The binder covered a stretch of β-sheet on a lytic transglycosylase from Gammaproteobacteria, along with neighbouring loops. This surface mixes exposed hydrophobic side chains with charged ones. Every structure and outcome described here was computed, and none was measured.

Target sequence: MNKFNYFYCKSWFWSKKRPTEMWSEEQARQAHDECRTYTVLVNDRERPYAVIDVAGSTRFVGVTFLDDLLRESLSYHFKEVELGKLFLSMATHRYFDGDKDQVKLGNSYIFNESGQLIIRKQSFNPQSLAEVNSSTDVSGNYDKYPNFGEYDYLLKVER

Starting minibinder, 85 residues: MDDKEFLKLFKKLKVENISEFVKEVKEIMNNYDEETREKIIEFLEAFDIIGDVNFDQLRPYLVFKLSQLPDEVKKEVKEILEKNV

Modelled complex:
């Protein structure tokens, strides 16, 4: 997909799978400019392709891709490591049991700036946990902190 | 509430104390209406993925999730954090 449409809300209510309060572009821009938190709904207001949480006050950016049942299938956690510079510190891929919201398996990829990679595999029902320590080139984990309306580079699924 | 203050408190919280912290936050949920309880649950779900190796990386995310709670809840969470550090 080469182009995305953006809609805005105060926040996404994960358990209810809907926005808490839809915002106009002007309201979202004001929040962005004042370093207040706002949420971007990608491509659709009710069934977004992805949800982007822009938390200026905590310098966190979260990108969550939703599947056909609006479940959190892939999420990225970015933290600001220098002014205007984000580092992808964690990516989580979730697998679900049929059409249920219950997570069957979660794979988390945890990075630091020195190139450490921890792969955390967590199963549910029954609970189990496995972790593998590795290393990787993290030069691709950096992105610019978004300007308002410019989020397309954060929506890369190939990380 | 100051997000920087919460970040400092989360830096002091040890991984072995997370389960007690979560338990104490669950105990205050009964004081709030259903919508607030649902938001507290969303905050607590952030801890489901925390372990020894990822806690440092997750602190900004935890502060973000905490920032979504009403000020009165954040005040009680602050007290619980201070008790557990």
């Amino acid at each position: 997909m080469n182009k995305f449409n953006y809609f805005y809300c105060k926040s996404w209510f994960w358990s209810k799978k809907r926005p808490t309060e839809m915002w106009s572009e002007e309201q979202a821009r004001q929040a962005h400019d004042e370093c207040r938190t706002y949420t971007v709904l990608v491509n659709d207001r009710e069934r977004p392709y992805a949800v982007i949480d822009v938390a200026g006050s905590t310098r966190f950016v979260g990108v969550t891709f939703l599947d056909d049942l609006l479940r959190e299938s892939l999420s990225y956690h970015f933290k600001e490591v220098e002014l205007g510079k984000l580092f992808l510190s964690m990516a989580t891929h979730r697998y679900f049991d049929g059409d249920k919201d219950q997570v069957k398996l979660g794979n988390s990829y945890i990075f630091n700036e020195s190139g450490q990679l921890i792969i955390r595999k967590q199963s549910f029902n029954p609970q189990s946990l496995a972790e593998v320590n590795s290393s990787t080139d993290v030069s691709g984990n950096y992105d610019k902190y978004p300007n308002f309306g410019e989020y397309d580079y954060l929506l890369k699924v190939e990380r | 509430m100051d997000d920087k203050e919460f970040l400092k408190l989360f830096k002091k919280l040890k991984v072995e104390n997370i389960s007690e912290f979560v338990k104490e936050v669950k105990e205050i949920m009964n004081n709030y209406d259903e919508e607030t309880r649902e938001k507290i649950i969303e905050f607590l779900e952030a801890f489901d993925i925390i372990g020894d190796v990822n806690f440092d990386q997750l602190r900004p995310y935890l502060v973000f999730k905490l920032s979504q709670l009403p000020d009165e809840v954040k005040k009680e969470v602050k007290e619980i954090l201070e008790k557990n550090v």

At the start, the binder's helix 3 lay against the target loop carrying Phe13, Trp14, Ser15 and Lys16. Helix 4 crossed the sheet over target Phe60, His77 and Met90, while the loop between these helices covered target Ile110 and Ile118. Each trial mutated the running best and was compared with it.

## Trial 1: N54E

With N54E included, the binder was predicted to track the starting design closely. Binder Asn54, in the connecting loop, had rested on target Ile110. Glutamate kept that contact and also reached target Ile118, while binder Gln57 traded its contact with Ile110 for a hydrogen bond to the backbone of target Phe111. The site seemed to tolerate a charge without benefiting, and the mutation was not kept.

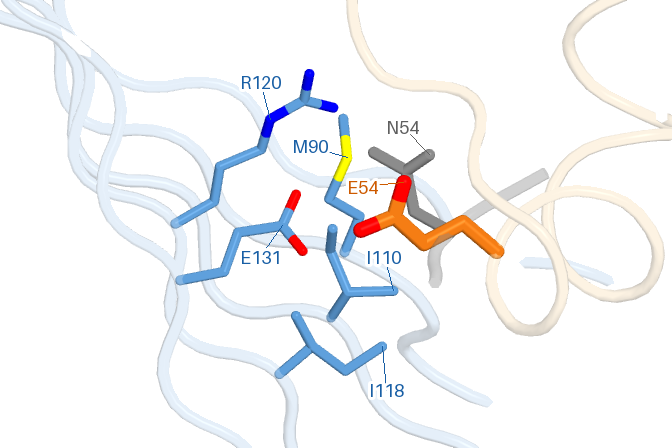
N54E near target Met90, Ile110, Ile118, Arg120 and Glu131, with the old side chain gray, the new one orange and target residues blue. Dashes in these pictures mark polar contacts in a single prediction; some don't hold up in repeat predictions, and the text doesn't count them.

## Trial 2: L58P

Per the model, L58P probably impaired recognition of the target. Leu58 in binder helix 4 had sat against target Met90, whereas proline made no lasting contact. Binder Asn54 and Gln57 also came away from target Ile110, and a new salt bridge from binder Asp52 to target Arg120 did not compensate. Proline is short and lacks a backbone amide hydrogen, so it may have both removed packing and disturbed the helix. Leucine stayed.

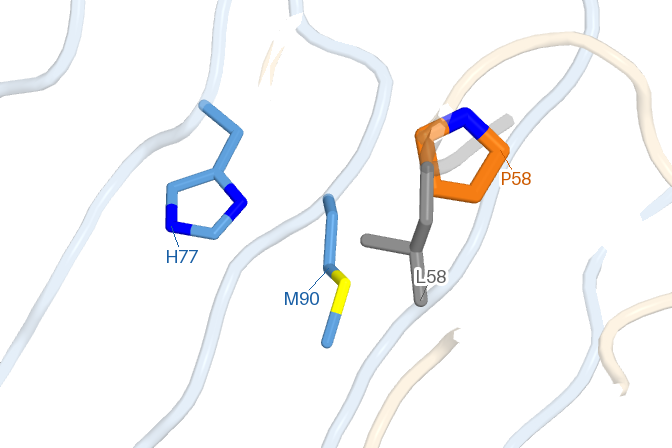
L58P beside target His77 and Met90.

## Trial 3: E42Y and Q68T

The E42Y and Q68T mutations compromised predicted affinity and were dropped. Glu42 in binder helix 3 had nestled against target Phe13 and Trp14, hydrogen bonding to Ser15 and to the backbone of Trp14 and Ser15. Binder Gln68 had only grazed target Ser11 and Thr37. The variant could not be placed reliably, so its contacts were unknown. Losing the carboxylate seemed the likelier cause, though neither mutation was tested alone.

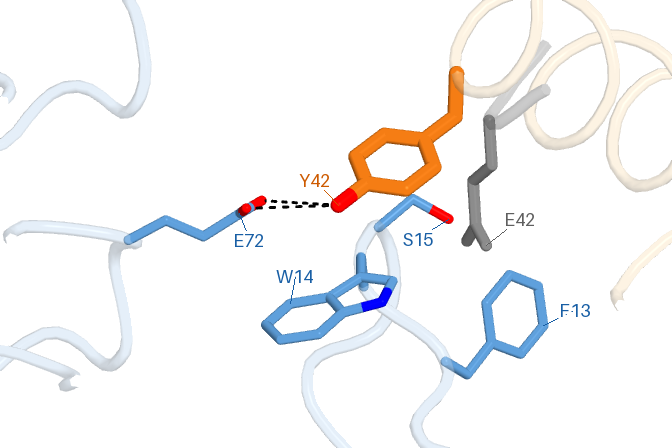
E42Y with target Phe13, Trp14, Ser15 and Glu72.

## Trial 4: L58F

With L58F in place, the binder was expected to outbind the running best. Where binder Leu58 had touched only target Met90, phenylalanine also reached Ser89 and Ile110. Nearby, binder Asn54 gained a hydrogen bond to target Gln116, and binder Gln57 shifted from target Ile110 to Lys79. A hydrophobic side chain with a longer reach plausibly fitted this part of the sheet better. This variant became the running best.

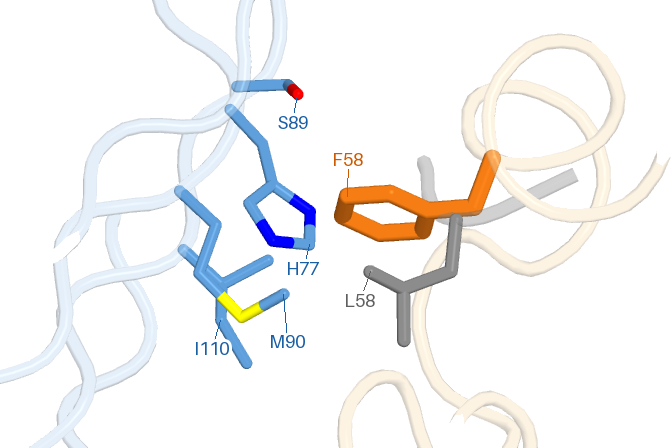
L58F among target His77, Ser89, Met90 and Ile110.

## Trial 5: E38L and A46I

According to the model, E38L with A46I probably enhanced recognition, and both helix 3 mutations were carried forward. Binder Glu38 had touched target Phe13, hydrogen bonded to Ser15 and formed a salt bridge with Lys16. Leucine gave up the polar interactions and lay against Phe13 and Ser15. Binder Ile46 brushed target His77 and Met90, where alanine had made no stable contact.

Elsewhere, binder Glu45 gained a salt bridge with target Arg94 but also approached the like-charged target Glu72. Exposed salt bridges often contribute little, so exchanging one for nonpolar packing may have helped, but the credit could not be divided between the mutations.

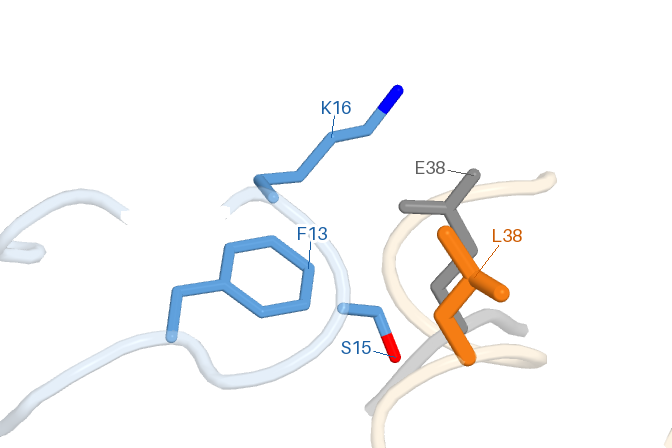
E38L next to target Phe13, Ser15 and Lys16.

## Trial 6: I49W, Y61H and F64L

The I49W, Y61H and F64L mutations together boosted computed affinity. Ile49, at the end of binder helix 3, had leaned on target Met90. Tryptophan instead spread across target Thr92, Arg94, Val103, Gly106 and Phe124, preserving the backbone hydrogen bond to Arg120. A broad indole ring suits such a patch, where a glycine leaves room on the sheet.

In helix 4, binder His61 retained tyrosine's contacts with target Phe60 and His77 and added a hydrogen bond to His77. Binder Leu64 still met target Thr37, Asp53 and Phe60 but lost Ala55, and binder Asp56 gained a salt bridge with target Lys79. Tryptophan changed the contacts most, although its contribution was not isolated. All three mutations entered the running best.

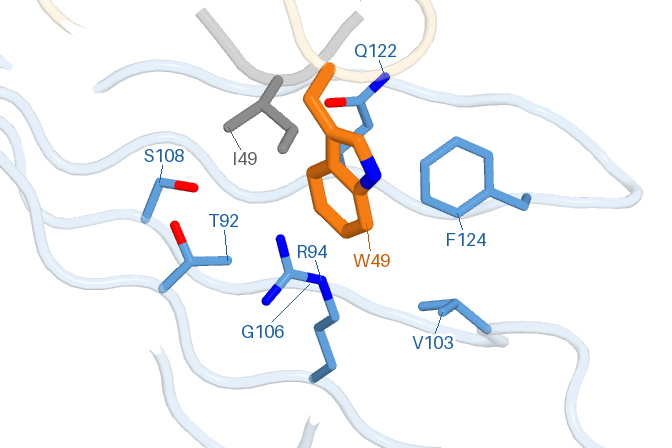
I49W amid target Thr92, Arg94, Val103, Gly106, Ser108, Gln122 and Phe124.

## Trial 7: V53S

Carrying V53S, the binder was predicted to stay level with the running best. Val53 in the binder's loop had touched target Ile118 and Glu131. Serine held on to Ile118 and hydrogen bonded to target Arg120 and Glu131. Those bonds may merely have replaced bonds to water, which would explain the lack of a net gain. Valine was retained.

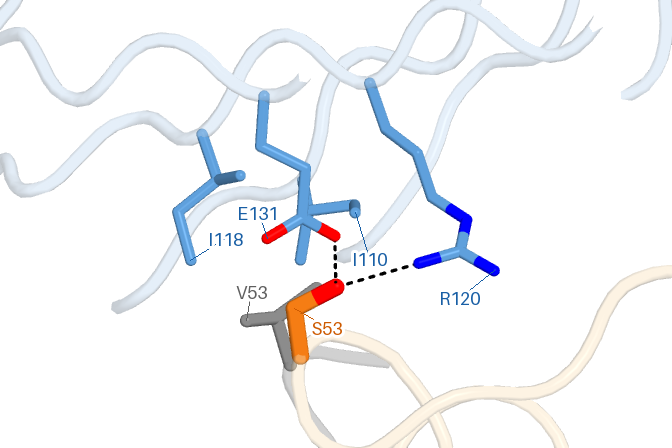
V53S near target Ile110, Ile118, Arg120 and Glu131.

## Trial 8: D3E

Per the model, D3E probably left recognition intact. In binder helix 1, either acid touched and hydrogen bonded to target Ser57, so the extra methylene apparently mattered little. A salt bridge also appeared between binder Glu35 and target Arg18, without evident benefit. The running best was unchanged.

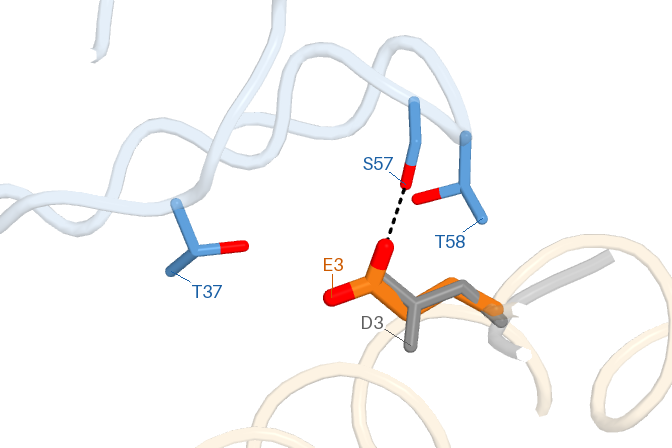
D3E alongside target Thr37, Ser57 and Thr58.

## Trial 9: E34M

The E34M mutation severely compromised predicted affinity and was discarded. Glu34 in binder helix 3 had no persistent contact with the target, and the variant had no trustworthy placement. The contacts therefore did not explain this large loss.

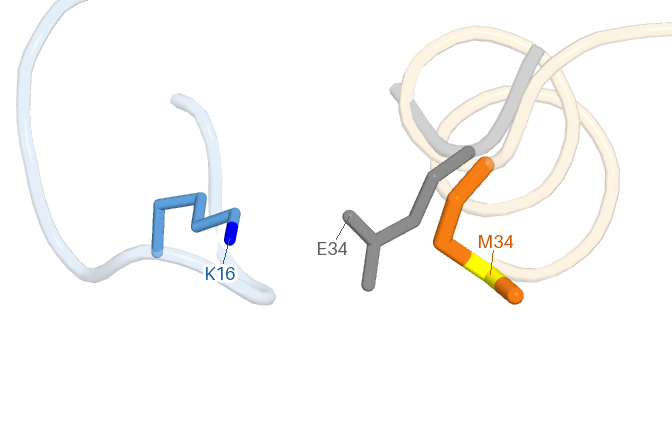
E34M near target Lys16, with the variant laid onto the earlier design's pose.

## Trial 10: V53S, N54T and F58E

With V53S, N54T and F58E included, the binder was expected to underperform the running best. Binder Ser53 touched target Ile118 and hydrogen bonded to Glu131, while binder Thr54 added target Met90 and Arg120 to the existing Ile110 contact. Binder Glu58 remained on target Met90 but lost phenylalanine's contact with His77. Since V53S alone had been neutral, suspicion fell on the other mutations, especially the placing of a carboxylate against methionine. None was kept.

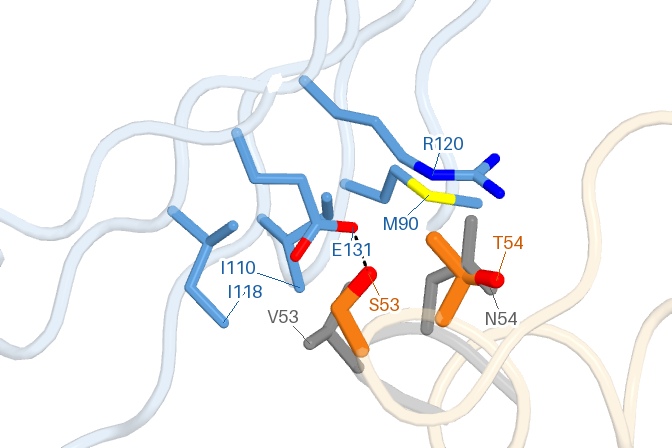
V53S and N54T with target Met90, Ile110, Ile118, Arg120 and Glu131.

## Trial 11: K4Y and H61W

In the model, K4Y with H61W probably weakened recognition, so neither was adopted. Lys4 in binder helix 1 had skimmed target Ser57, and tyrosine found no steady partner. Binder Trp61 still lay against target Phe60 and His77, but the hydrogen bonds to His77 from binder His61 and the backbone of binder Gln57 were gone. The bulkier ring may have disrupted that polar arrangement, though K4Y could also have contributed.

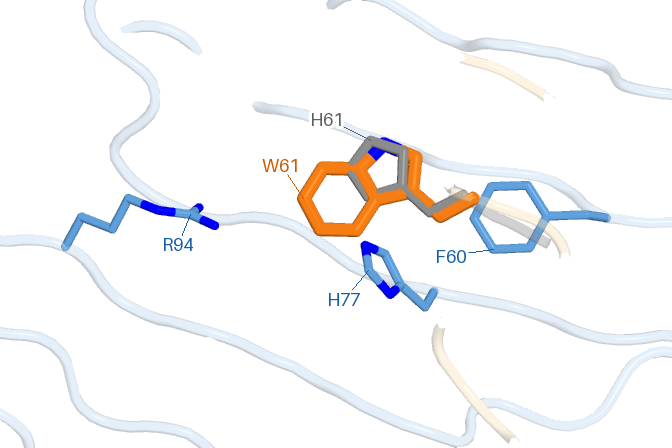
H61W beside target Phe60, His77 and Arg94.

## Trial 12: E35K and E42D

The E35K and E42D mutations sharply reduced computed affinity and were rejected. Binder Glu35 had rested on target Phe13, and binder Glu42 had hydrogen bonded into the same loop. No reliable arrangement emerged for the variant. Aspartate may have been too short to reach the loop's backbone, or lysine may have been repelled by target Lys16, and this trial could not separate those possibilities.

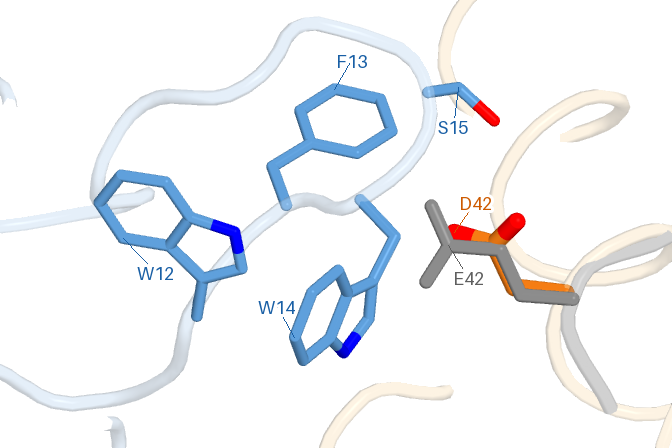
E42D near target Trp12, Phe13, Trp14 and Ser15, with the variant superimposed on the earlier design's pose.

## Trial 13: N54W and K65Y

With N54W and K65Y present, the binder was predicted to fall far behind the running best. Binder Trp54 lost asparagine's contact with target Ile110 and found no lasting replacement. Binder Tyr65 packed against and hydrogen bonded to target Trp14, which lysine had hardly reached.

Meanwhile, binder Val53 left target Ile118, and binder Gln57 and Phe58 lost their interactions with target His77. A bulky residue in the loop may have unsettled its neighbours, outweighing any gain from tyrosine. Both mutations were dropped.

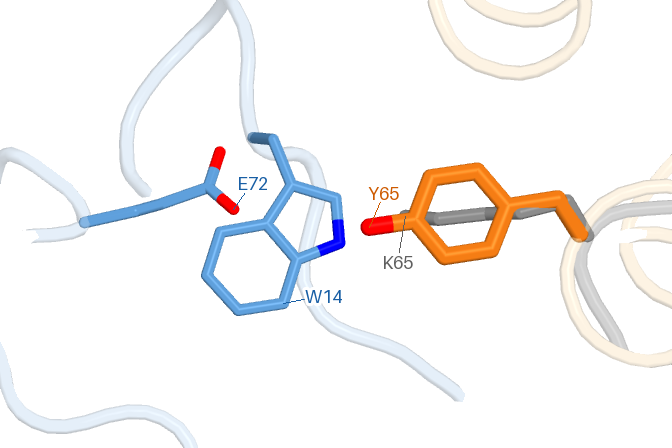
K65Y with target Trp14 and Glu72.

## Trial 14: E35D

Per the model, E35D probably preserved recognition. The shorter acid in binder helix 3 still touched target Phe13 and added a salt bridge with Lys16. As trial 5 had suggested, pairing a charge with this lysine seemed to be worth little. The running best kept Glu35.

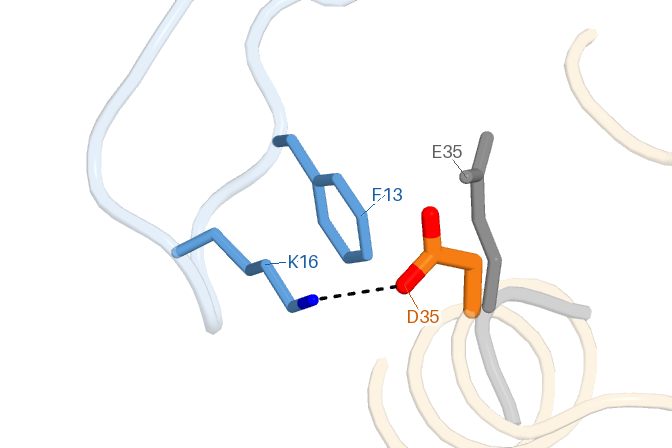
E35D next to target Phe13 and Lys16.

## Trial 15: V53S and Q57N

The V53S and Q57N mutations spared predicted affinity but were not carried forward. Binder Ser53 again touched target Ile118 and hydrogen bonded to Glu131. In helix 4, binder Asn57 maintained glutamine's backbone hydrogen bond to target His77 and its contacts with Ser89 and Met90. It lost target Ile110 and gained a hydrogen bond to Ser89, apparently an even exchange.

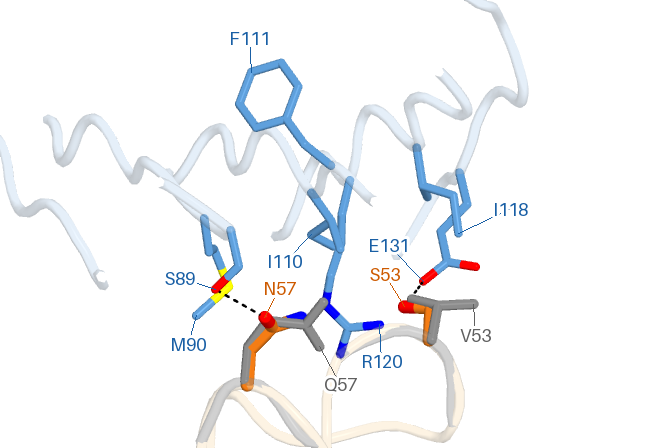
Q57N and V53S among target Ser89, Met90, Ile110, Phe111, Ile118, Arg120 and Glu131.

## Trial 16: L38Y, K39R and L64F

With L38Y, K39R and L64F included, the binder was expected to underperform by a wide margin, and the running best stood. Both helix 3 positions stayed on target Phe13, with binder Tyr38 adding target Lys16 and binder Arg39 hydrogen bonding to target Ser11 and the Trp12 backbone. Binder Phe64 regained target Ala55.

However, binder Gln57 lost target His77 and Met90, and binder Val53 lost target Glu131. Larger side chains may together have shifted the binder on the sheet, although the contacts did not clearly account for so large a drop.

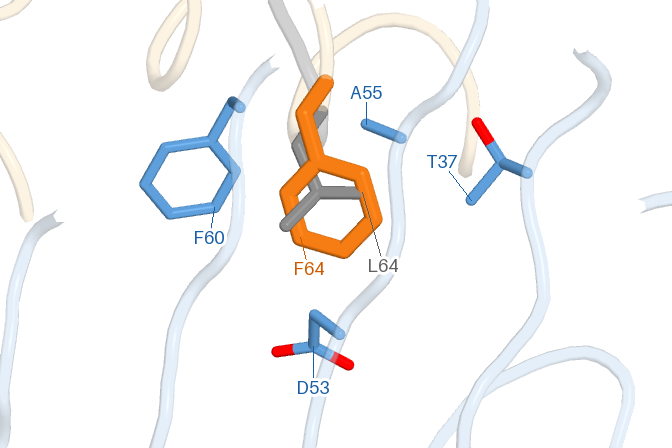
L64F near target Thr37, Asp53, Ala55 and Phe60.

## Trial 17: E42V and S67R

According to the model, E42V with S67R probably impaired recognition severely, and neither was kept. Ser67 in binder helix 4 had made only glancing contact with target Thr37, and the variant could not be positioned with confidence. Valine cannot reproduce the side-chain hydrogen bonds of binder Glu42 to target Trp14 and Ser15. That was a plausible cause, although the bulky arginine could not be excluded.

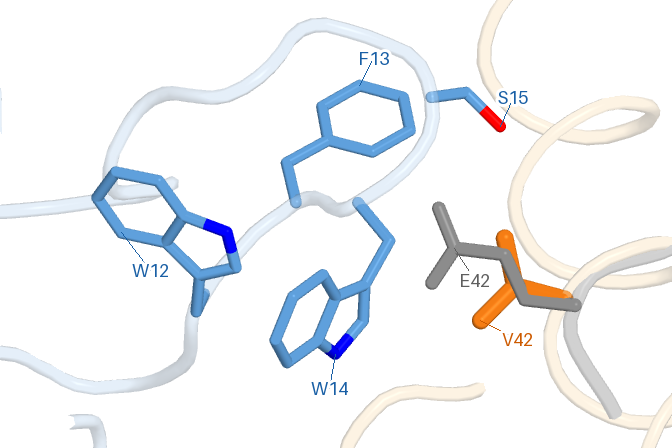
E42V near target Trp12, Phe13, Trp14 and Ser15, with the variant overlaid on the earlier design's pose.

## Trial 18: F58M

The F58M mutation spared modelled affinity. Binder Met58 stayed against target Met90 but lacked phenylalanine's contact with His77, so an aromatic ring seemed unnecessary. Leucine had also touched only Met90 and had trailed phenylalanine in an earlier background, a difference the contacts did not explain. Methionine's length and flexibility may have allowed a closer fit. Phe58 remained.

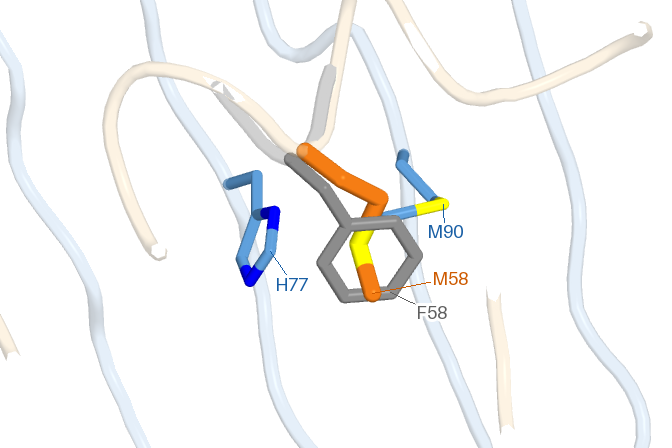
F58M beside target His77 and Met90.

## What the predictions favored

The overall best was the design from trial 6, carrying E38L, A46I, I49W, L58F, Y61H and F64L. It was predicted to bind far better than the start, with a confidently modelled interface.

Final sequence: MDDKEFLKLFKKLKVENISEFVKEVKEIMNNYDEETRLKIIEFLEIFDWIGDVNFDQFRPHLVLKLSQLPDEVKKEVKEILEKNV

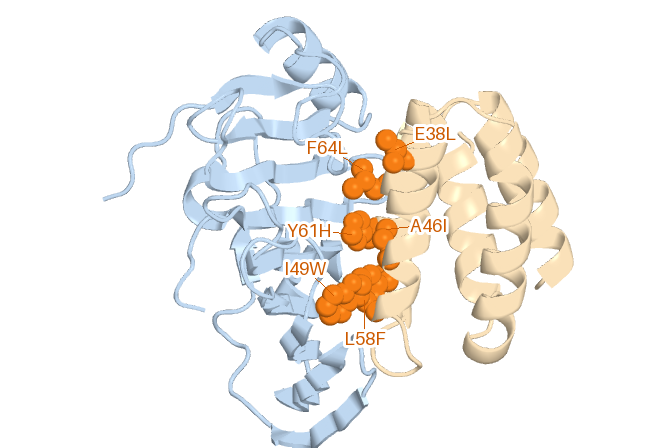
The whole final complex, with the target pale blue, the binder pale orange and side chains that differ from the start as orange spheres.

At the target's Phe13 to Ser15 loop, the predictions favored a binder with Glu42 supplying hydrogen bonds and Leu38 packing alongside. On the sheet, they favored binder Trp49 over the patch around target Val103 and Phe124, and phenylalanine or methionine at binder position 58 against target Met90. Binder Gln57 and His61 hydrogen bonded to target His77, while binder Leu64 covered target Phe60. Of the gains, only L58F was isolated, so the others are best treated as combinations.

The predictions tolerated the modest polar substitutions D3E, E35D, V53S, N54E and Q57N, but extra hydrogen bonds and salt bridges there brought no clear benefit. They disfavored proline at binder position 58, methionine at 34 and every combination that replaced Glu42. They also disfavored combinations placing an acid at 58, tryptophan at 54 or 61, or larger residues at 38, 39 and 64 together.